# Designing a minibinder against an AtaL-like protein

The target is an AtaL-like protein from Saccharothrix.

Target sequence: MTVTITHTVPIPLDPAGPRPDFDEIWRSMLHKAENPVEFVPSITECRVVERYDDGFVREVVFWGVDRVLERVTPERERGRILFEVIDHPEMVMITNELTEDATGRYSFTLTYVLSEGRGAKLRAESEFIDKFEDVIRETAATTVVQLGRTATGSPAQH

Starting binder sequence: MSDEEELEELAEEMFGKKNQKKLSKKQFERIKKRMKKVFKKMMKKRGKSDEEGEELFDLMFILLQFVQ

A model of the two together, with the target as the first chain:
Amino acid sequence: MTVTITHTVPIPLDPAGPRPDFDEIWRSMLHKAENPVEFVPSITECRVVERYDDGFVREVVFWGVDRVLERVTPERERGRILFEVIDHPEMVMITNELTEDATGRYSFTLTYVLSEGRGAKLRAESEFIDKFEDVIRETAATTVVQLGRTATGSPAQH
Amino acid sequence: MSDEEELEELAEEMFGKKNQKKLSKKQFERIKKRMKKVFKKMMKKRGKSDEEGEELFDLMFILLQFVQ
Repeated sequence: MTVTITHTVPIPLDPAGPRPDFDEIWRSMLHKAENPVEFVPSITECRVVERYDDGFVREVVFWGVDRVLERVTPERERGRILFEVIDHPEMVMITNELTEDATGRYSFTLTYVLSEGRGAKLRAESEFIDKFEDVIRETAATTVVQLGRTATGSPAQH
Repeated sequence: MSDEEELEELAEEMFGKKNQKKLSKKQFERIKKRMKKVFKKMMKKRGKSDEEGEELFDLMFILLQFVQ
């Protein structure tokens, strides 16, 4: 049985600027998936190593030291991007999900899917998890600020 | 400052909200090593061995790494 951990943060929008629609933010999330260096503090390098009709494989380098391959699969119907981590002993998959509530506000949800043994050990240490959840949520909040900005302006720098 | 506060400051230095700074490999390793030391001290106070504390740190560091 896999273990999941989920964090949801709001996507702030400029109240003085034009409001992006769902697809504009979605395209920003797709751009981030292919070009994560500008968004994700831990990722220092990224290249797309293979493309498919329904997604791509990317090679990311964390902190200049750890190389990881991820199969990236956008699912527009669900507003969700899957990042399947290839050959990693602990992290099976991450998902990014875009939702819009009844008031038209957008949220970003990060979900981790961990291998069974490691996830169970982490959950057993609940007090410890609370401390790191705050750091995780703040880091995600930083990432999503950029999504709103790129959705309303020029395309992210190509 | 408490161990918890120190750990939060180190995490902010590594994963922080400001302009993404380019940590050198040496800076990264130094900060990570300090985070691990502080974390293991916190876990020892909770009755965990050095090995258990290190395993939990490695797992949590993976979570922070994969905030993507």

All structures and effects here come from computational predictions and comparisons between them, and none has been measured.

## Candidate 1

The binder receives Leu7Pro in helix 1, Phe61Tyr in helix 3 and Gln68Met at its C-terminus. Predicted binding is greatly reduced, and no reliable pose emerges. Leu7 originally rests against target Phe132, Phe61 grazes target Trp63, and Gln68 hydrogen-bonds to target Arg58 and Glu70. Proline may disrupt the helix, and methionine cannot reproduce those bonds, but the effects cannot be separated.

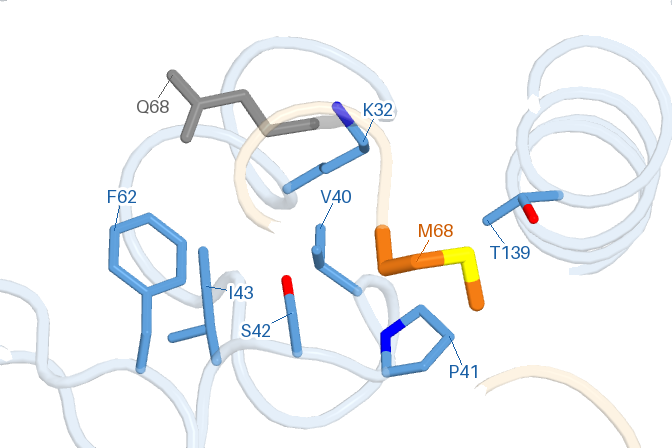
Gln68Met near target Val40, Pro41 and Thr139, with the candidate laid onto the earlier pose (old side chain gray, new orange, target residues blue). Throughout, dashed lines are the polar contacts of just the one model drawn; the text goes by what most predictions agree on, which may be fewer bonds.

## Candidate 2

Phe15Asn, in binder helix 1, is favored by the calculation and becomes the baseline. Phenylalanine lies against target Trp63, whereas asparagine hydrogen-bonds to it and touches target Pro41. A smaller side chain may fit more easily between these target loops.

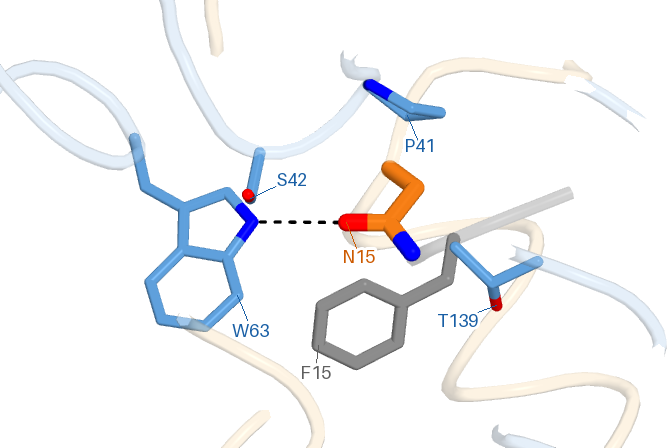
Phe15Asn with target Pro41, Ser42, Trp63 and Thr139.

## Candidate 3

With Leu7Tyr, Lys22His in the binder's first loop and Phe39Met in helix 2, computed binding goes down. Positions 7 and 39 lose their hold on target Phe132 and Phe128, respectively. Histidine still touches target Thr44 but lacks lysine's salt bridge to target Glu45. Any of these losses could contribute.

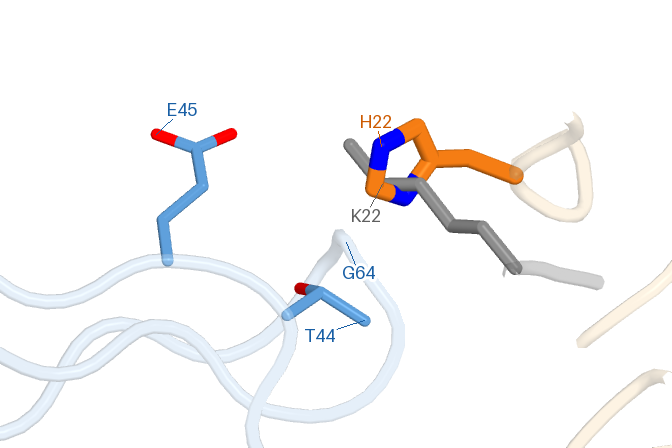
Lys22His beside target Thr44 and Glu45.

## Candidate 4

Glu12Arg in binder helix 1 and Gln27Glu in helix 2 leave predicted binding essentially unchanged, so the baseline stays. Arginine forms a salt bridge with target Glu138 where glutamate had no steady partner, while position 27 stays out of contact. Exposed salt bridges often add little, because water already solvates both charges.

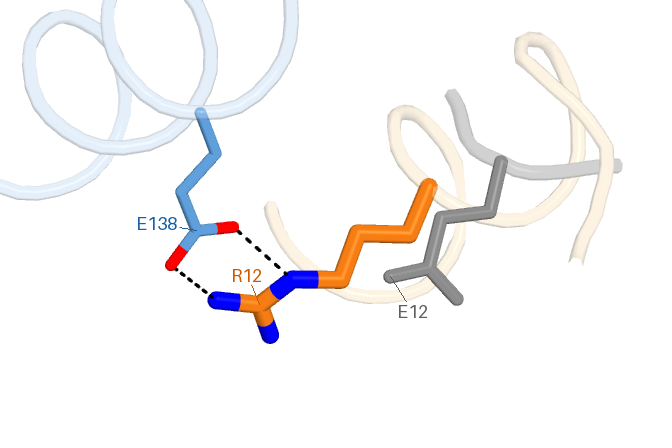
Glu12Arg with target Glu138.

## Candidate 5

Met14Ala in binder helix 1 joins Ile62Ala and Gln65Met in helix 3. The calculation is indifferent, and none is kept. Position 14 trades packing on target Trp63 for a backbone hydrogen bond to it. Ala62 barely reaches target His88, Glu90 and Met91, which isoleucine covers. Met65 loses a hydrogen bond to target Asp66 but packs there and retains the backbone bond to target Ser42. Gains and losses may cancel.

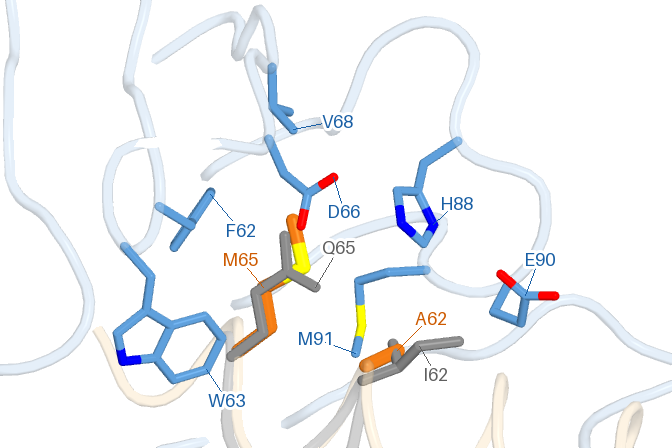
Gln65Met and Ile62Ala among target Phe62, Trp63, Asp66, His88, Glu90 and Met91.

## Candidate 6

Computed binding holds steady with Glu29Leu in binder helix 2 and Gln65Ala, and the baseline stands. Neither residue at 29 has a lasting target contact. Ala65 gives up the bond to target Asp66, yet still touches target Phe62 and Trp63 and bonds to target Ser42 through the backbone. Since glutamine, methionine and alanine are all tolerated, the side chain here probably matters little.

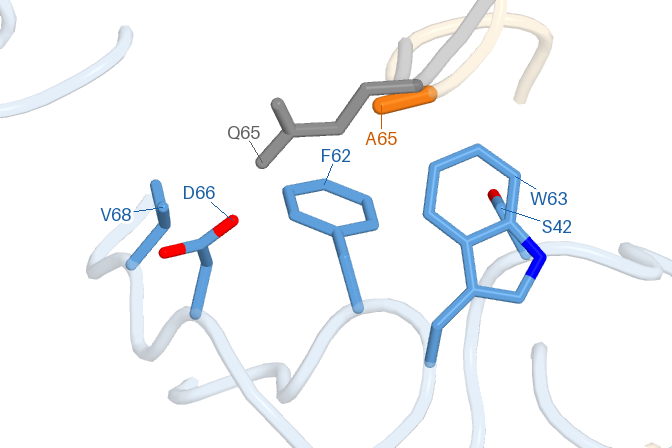
Gln65Ala with target Ser42, Phe62, Trp63 and Asp66.

## Candidate 7

Leu56Tyr in helix 3, with Val67Ser and Gln68Arg in the binder's tail, is predicted to destabilize the complex. Tyr56 keeps target Glu125 and adds target Phe128, but the smaller, polar Ser67 loses target Ala140. Arg68 forfeits the hydrogen bonds to target Arg58, Glu70 and Asn96. A long cation plausibly fits poorly in a site that already holds an arginine, although this replacement is not isolated.

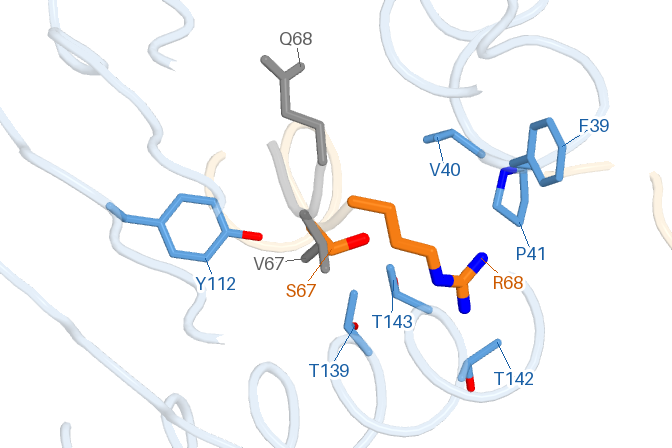
Gln68Arg and Val67Ser near target Val40, Tyr112, Thr139 and Thr143.

## Candidate 8

The binder takes Met42Lys in helix 2, Lys48Gln in the following loop and Met60Gln in helix 3. The set is disfavored by the calculation, and the pose shifts. Lys42 puts a positive charge beside target Lys131, where methionine packed, and Gln48 loses a salt bridge to target Glu125. Gln60 abandons target Phe128 and Phe132, whose rings likely prefer nonpolar methionine.

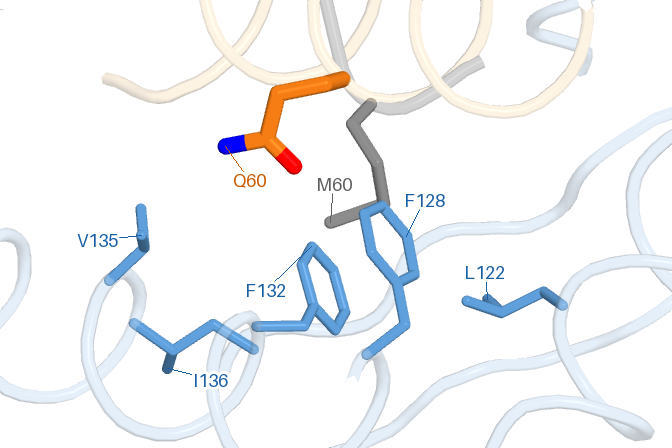
Met60Gln near target Phe128, Phe132 and Val135.

## Candidate 9

When Ile62Ala is made alone in the binder, predicted binding is reduced. Alanine keeps contact with target Glu90 but loses target His88 and Met91, suggesting that this loop needs a larger nonpolar partner. The accompanying replacements in candidate 5 may have masked that cost.

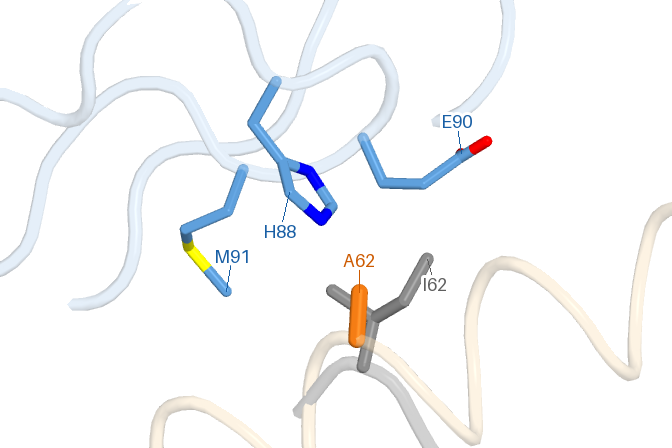
Ile62Ala facing target His88, Glu90 and Met91.

## Candidate 10

Asn15Leu in the binder makes no appreciable difference to computed binding, so asparagine stays. Leucine packs against target Pro41 and Trp63 without the hydrogen bond. The gain in candidate 2 may therefore owe more to removing the bulky ring than to adding that bond.

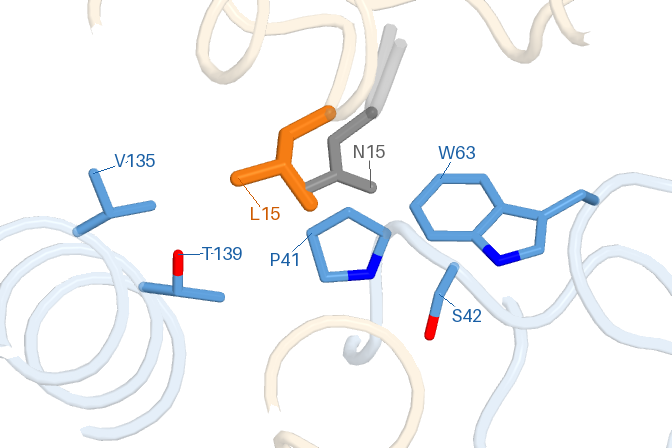
Asn15Leu with target Pro41, Trp63 and Thr139.

## Candidate 11

Glu8Leu, Lys17Leu and Asn19Glu all lie in binder helix 1. Predicted binding is improved, and all three enter the baseline. Glu8 sits near the like charge of target Asp134; leucine removes that repulsion, keeps target Val135 and adds packing on target Glu138. Positions 17 and 19 have no stable contacts before or after, though nearby binder Lys18 gains hydrogen bonds to the backbone of target Val37 and Val40. Leu8 offers a plausible explanation, but it is not tested alone.

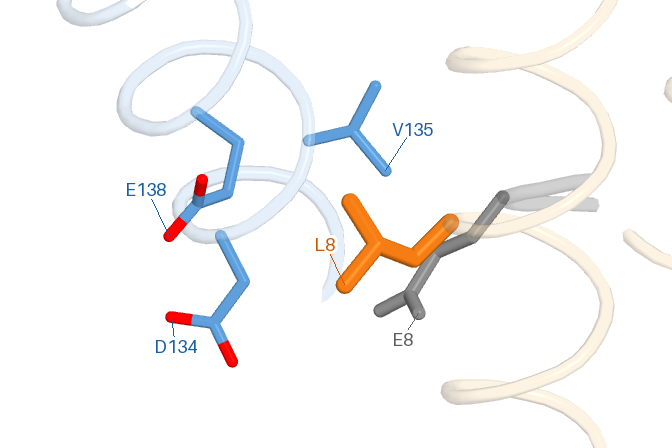
Glu8Leu beside target Asp134, Val135 and Glu138.

## Candidate 12

Phe39Ala in binder helix 2 and Glu55Ser in helix 3 are predicted to stabilize the complex, and this becomes the baseline. Ser55 exchanges salt bridges with target Arg118 and Lys121 for a hydrogen bond and packing with Arg118. Ala39 loses contact with target Phe132, while binder Glu4, Leu7 and Leu8 move onto target Phe128. Removing the ring may make room for helix 1, though the credit belongs to the pair.

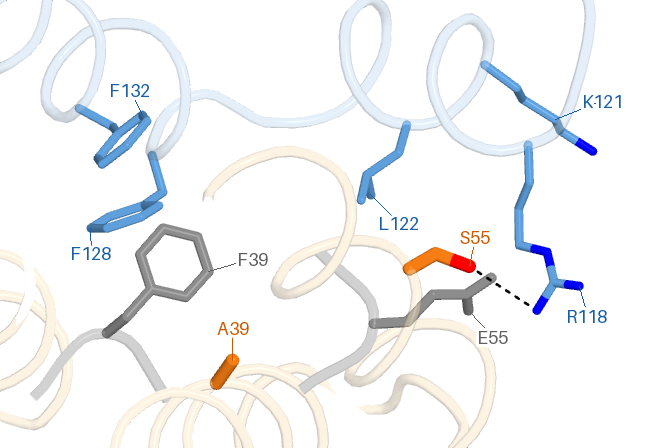
Glu55Ser and Phe39Ala with target Arg118, Lys121, Phe128 and Phe132.

## Candidate 13

Computed binding goes down sharply with Leu7Phe and, in binder helix 3, Asp58Asn. Position 7 moves from target Phe128 to Phe132, and binder Leu8 loses both rings. Asn58 removes a like-charge pairing with target Glu90 but only brushes that residue and target Arg118. The disturbed packing of helix 1 may be responsible, but neither replacement is isolated.

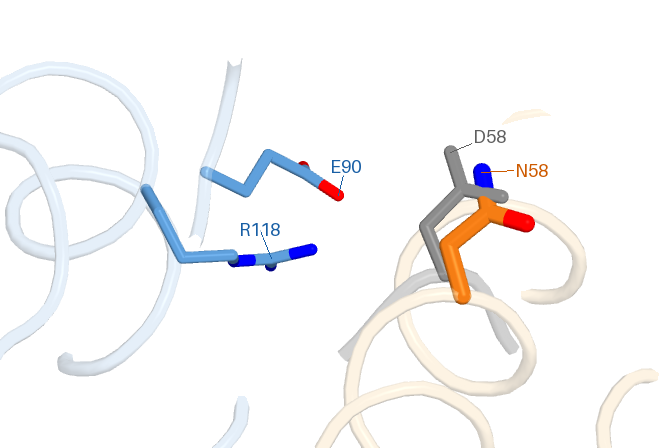
Asp58Asn near target Glu90 and Arg118.

## Candidate 14

Asp58Gln alone in the binder leaves predicted binding about where it was and is not adopted. Like asparagine, glutamine removes the charge near target Glu90 and makes only glancing contacts. That repulsion seems to cost little, and losing the charge is unlikely by itself to explain candidate 13.

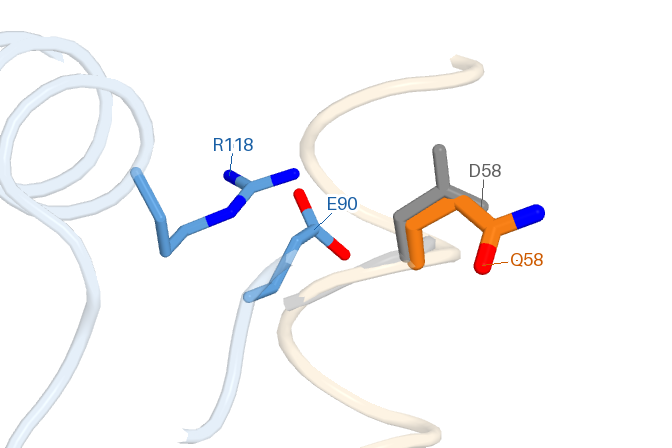
Asp58Gln near target Glu90 and Arg118.

## Candidate 15

The binder now receives Glu12Arg by itself. The calculation shows no clear preference, so glutamate remains. Arginine turns a like-charge pairing with target Glu138 into a salt bridge and touches target Val135. As in candidate 4, complementary charge here brings no evident benefit.

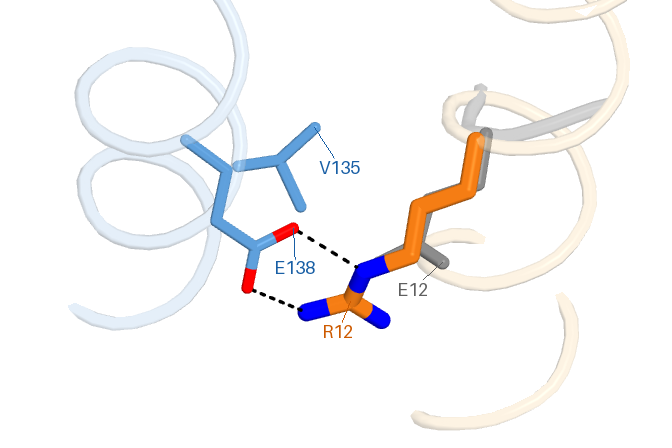
Glu12Arg with target Val135 and Glu138.

## Candidate 16

Ala11Met in binder helix 1, together with Val67Lys and Gln68Arg, is strongly disfavored by the calculation. Met11 loses alanine's contact with target Phe132. Lys67 gives up valine's snug packing on target Ile136, Thr139 and Ala140, and Arg68 again loses glutamine's hydrogen bonds. Long, charged side chains probably cannot settle into the tail's site, although crowding at 11 could also contribute.

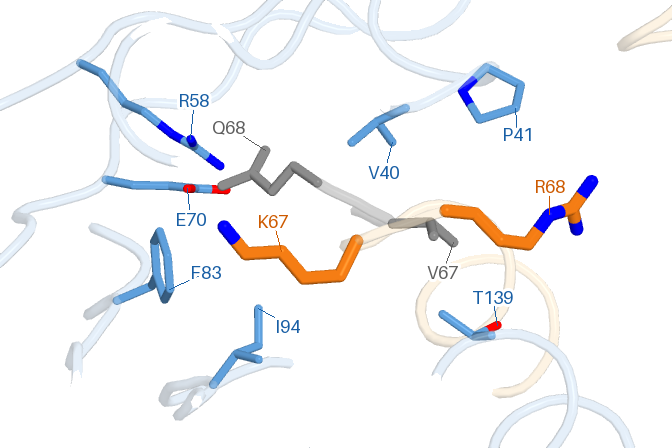
Gln68Arg and Val67Lys near target Val40, Arg58, Glu70 and Thr139, with the earlier binder laid onto the new pose.

## Candidate 17

With Leu8Asp and Ser55Glu in the binder, predicted binding is greatly reduced. Position 8 leaves target Phe128, Lys131 and Phe132 for Val135, consistent with a carboxylate avoiding an aromatic surface. Glu55 forms a salt bridge with target Lys121 but loses serine's hold on target Arg118. Both replacements restore charges removed in favored candidates, and their shares of the loss are unknown.

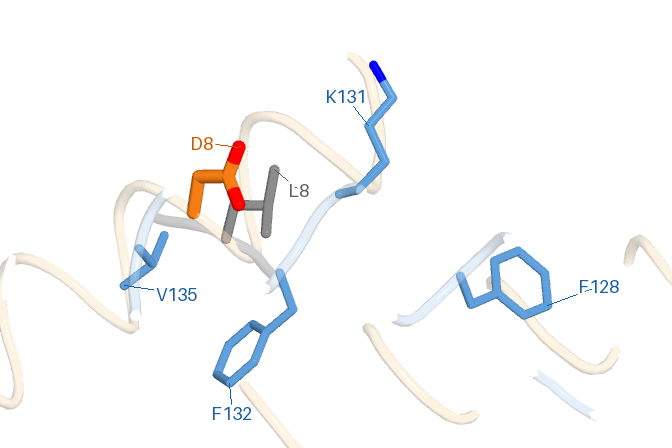
Leu8Asp with target Phe128, Lys131, Phe132 and Val135.

## Candidate 18

Leu7Phe and Glu12Arg return, joined by Met43Phe in binder helix 2. Computed binding is effectively unchanged, and the baseline is retained. Phe7 keeps target Phe128 and adds Phe132, while Arg12 again pairs with target Glu138. Phe43 packs on target Glu125, whereas methionine only skims target Leu122. Phenylalanine at 7 can thus be tolerated, so its effect appears to depend on context.

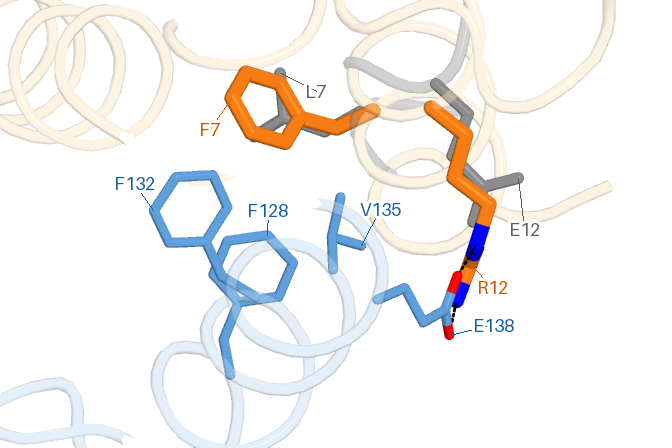
Glu12Arg and Leu7Phe with target Phe128, Phe132, Val135 and Glu138.

## Candidate 19

Ser55Asn and Leu63Ile, both in binder helix 3, are predicted to destabilize the complex. Asn55 loses the hydrogen bond to target Arg118. Ile63 keeps target Tyr112 and Ile136 and adds Leu114, but loses target Ile5, Phe132 and the backbone bond to Tyr112. Isoleucine branches closer to the backbone than leucine and may fit this pocket less well, though position 55 could share the cost.

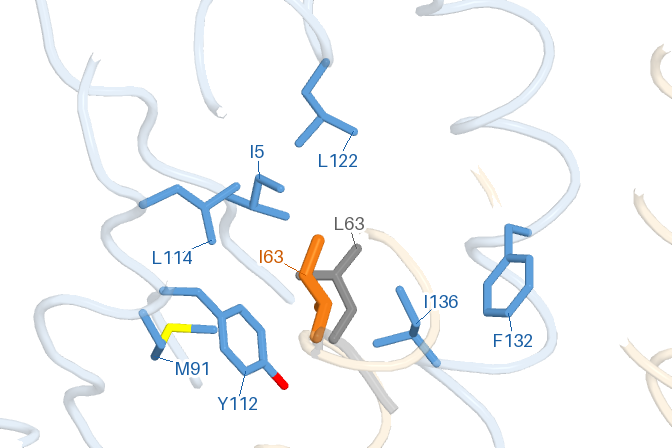
Leu63Ile among target Ile5, Tyr112, Leu114, Phe132 and Ile136.

## What the target wants from a binder

The best design is candidate 12, which carries Glu8Leu, Phe15Asn, Lys17Leu, Asn19Glu, Phe39Ala and Glu55Ser. Its predicted binding is greatly improved over the start, and its interface is modelled with confidence.

Final binder sequence: MSDEEELLELAEEMNGLKEQKKLSKKQFERIKKRMKKVAKKMMKKRGKSDEEGESLFDLMFILLQFVQ

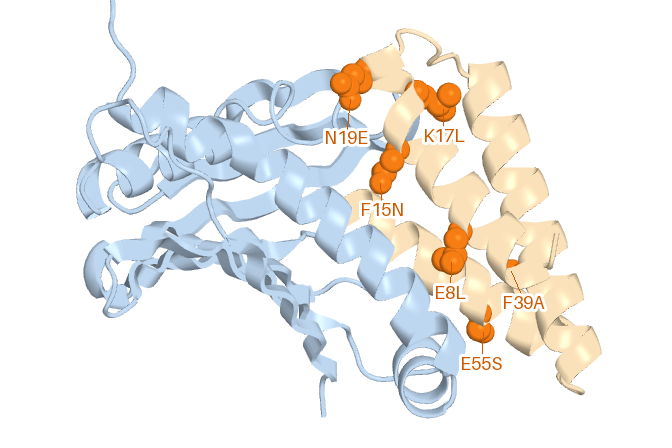
The final complex, with the target pale blue, the binder pale orange and side chains that differ from the start shown as orange spheres.

The predictions favor a largely nonpolar helix 3 and tail. Binder Met60, Leu63, Leu64 and Val67 cover the target helix bearing Phe132 and Ile136, while Ile62 meets the loop around target Met91. Binder Phe66, never varied, sits among target Phe62, Val68, Val85, Ile94 and Tyr112. At the tip, neutral Gln68 supplies hydrogen bonds to target Arg58, Glu70 and Asn96.

On helix 1, the calculations favor nonpolar Leu7 and Leu8 and a small Ala11 against target Phe128 and Phe132, with asparagine or leucine at 15. They also favor alanine at binder position 39 paired with serine at 55, beside target Arg118.

Binder position 65 appears tolerant, and removing like-charge pairings at 12 or 58 brings no predicted gain. The predictions argue against shrinking Ile62. With less certainty, because these replacements come in groups, they also argue against proline at 7, aspartate at 8, glutamine at 60, isoleucine at 63, polar or charged residues at 67, and arginine or methionine at 68.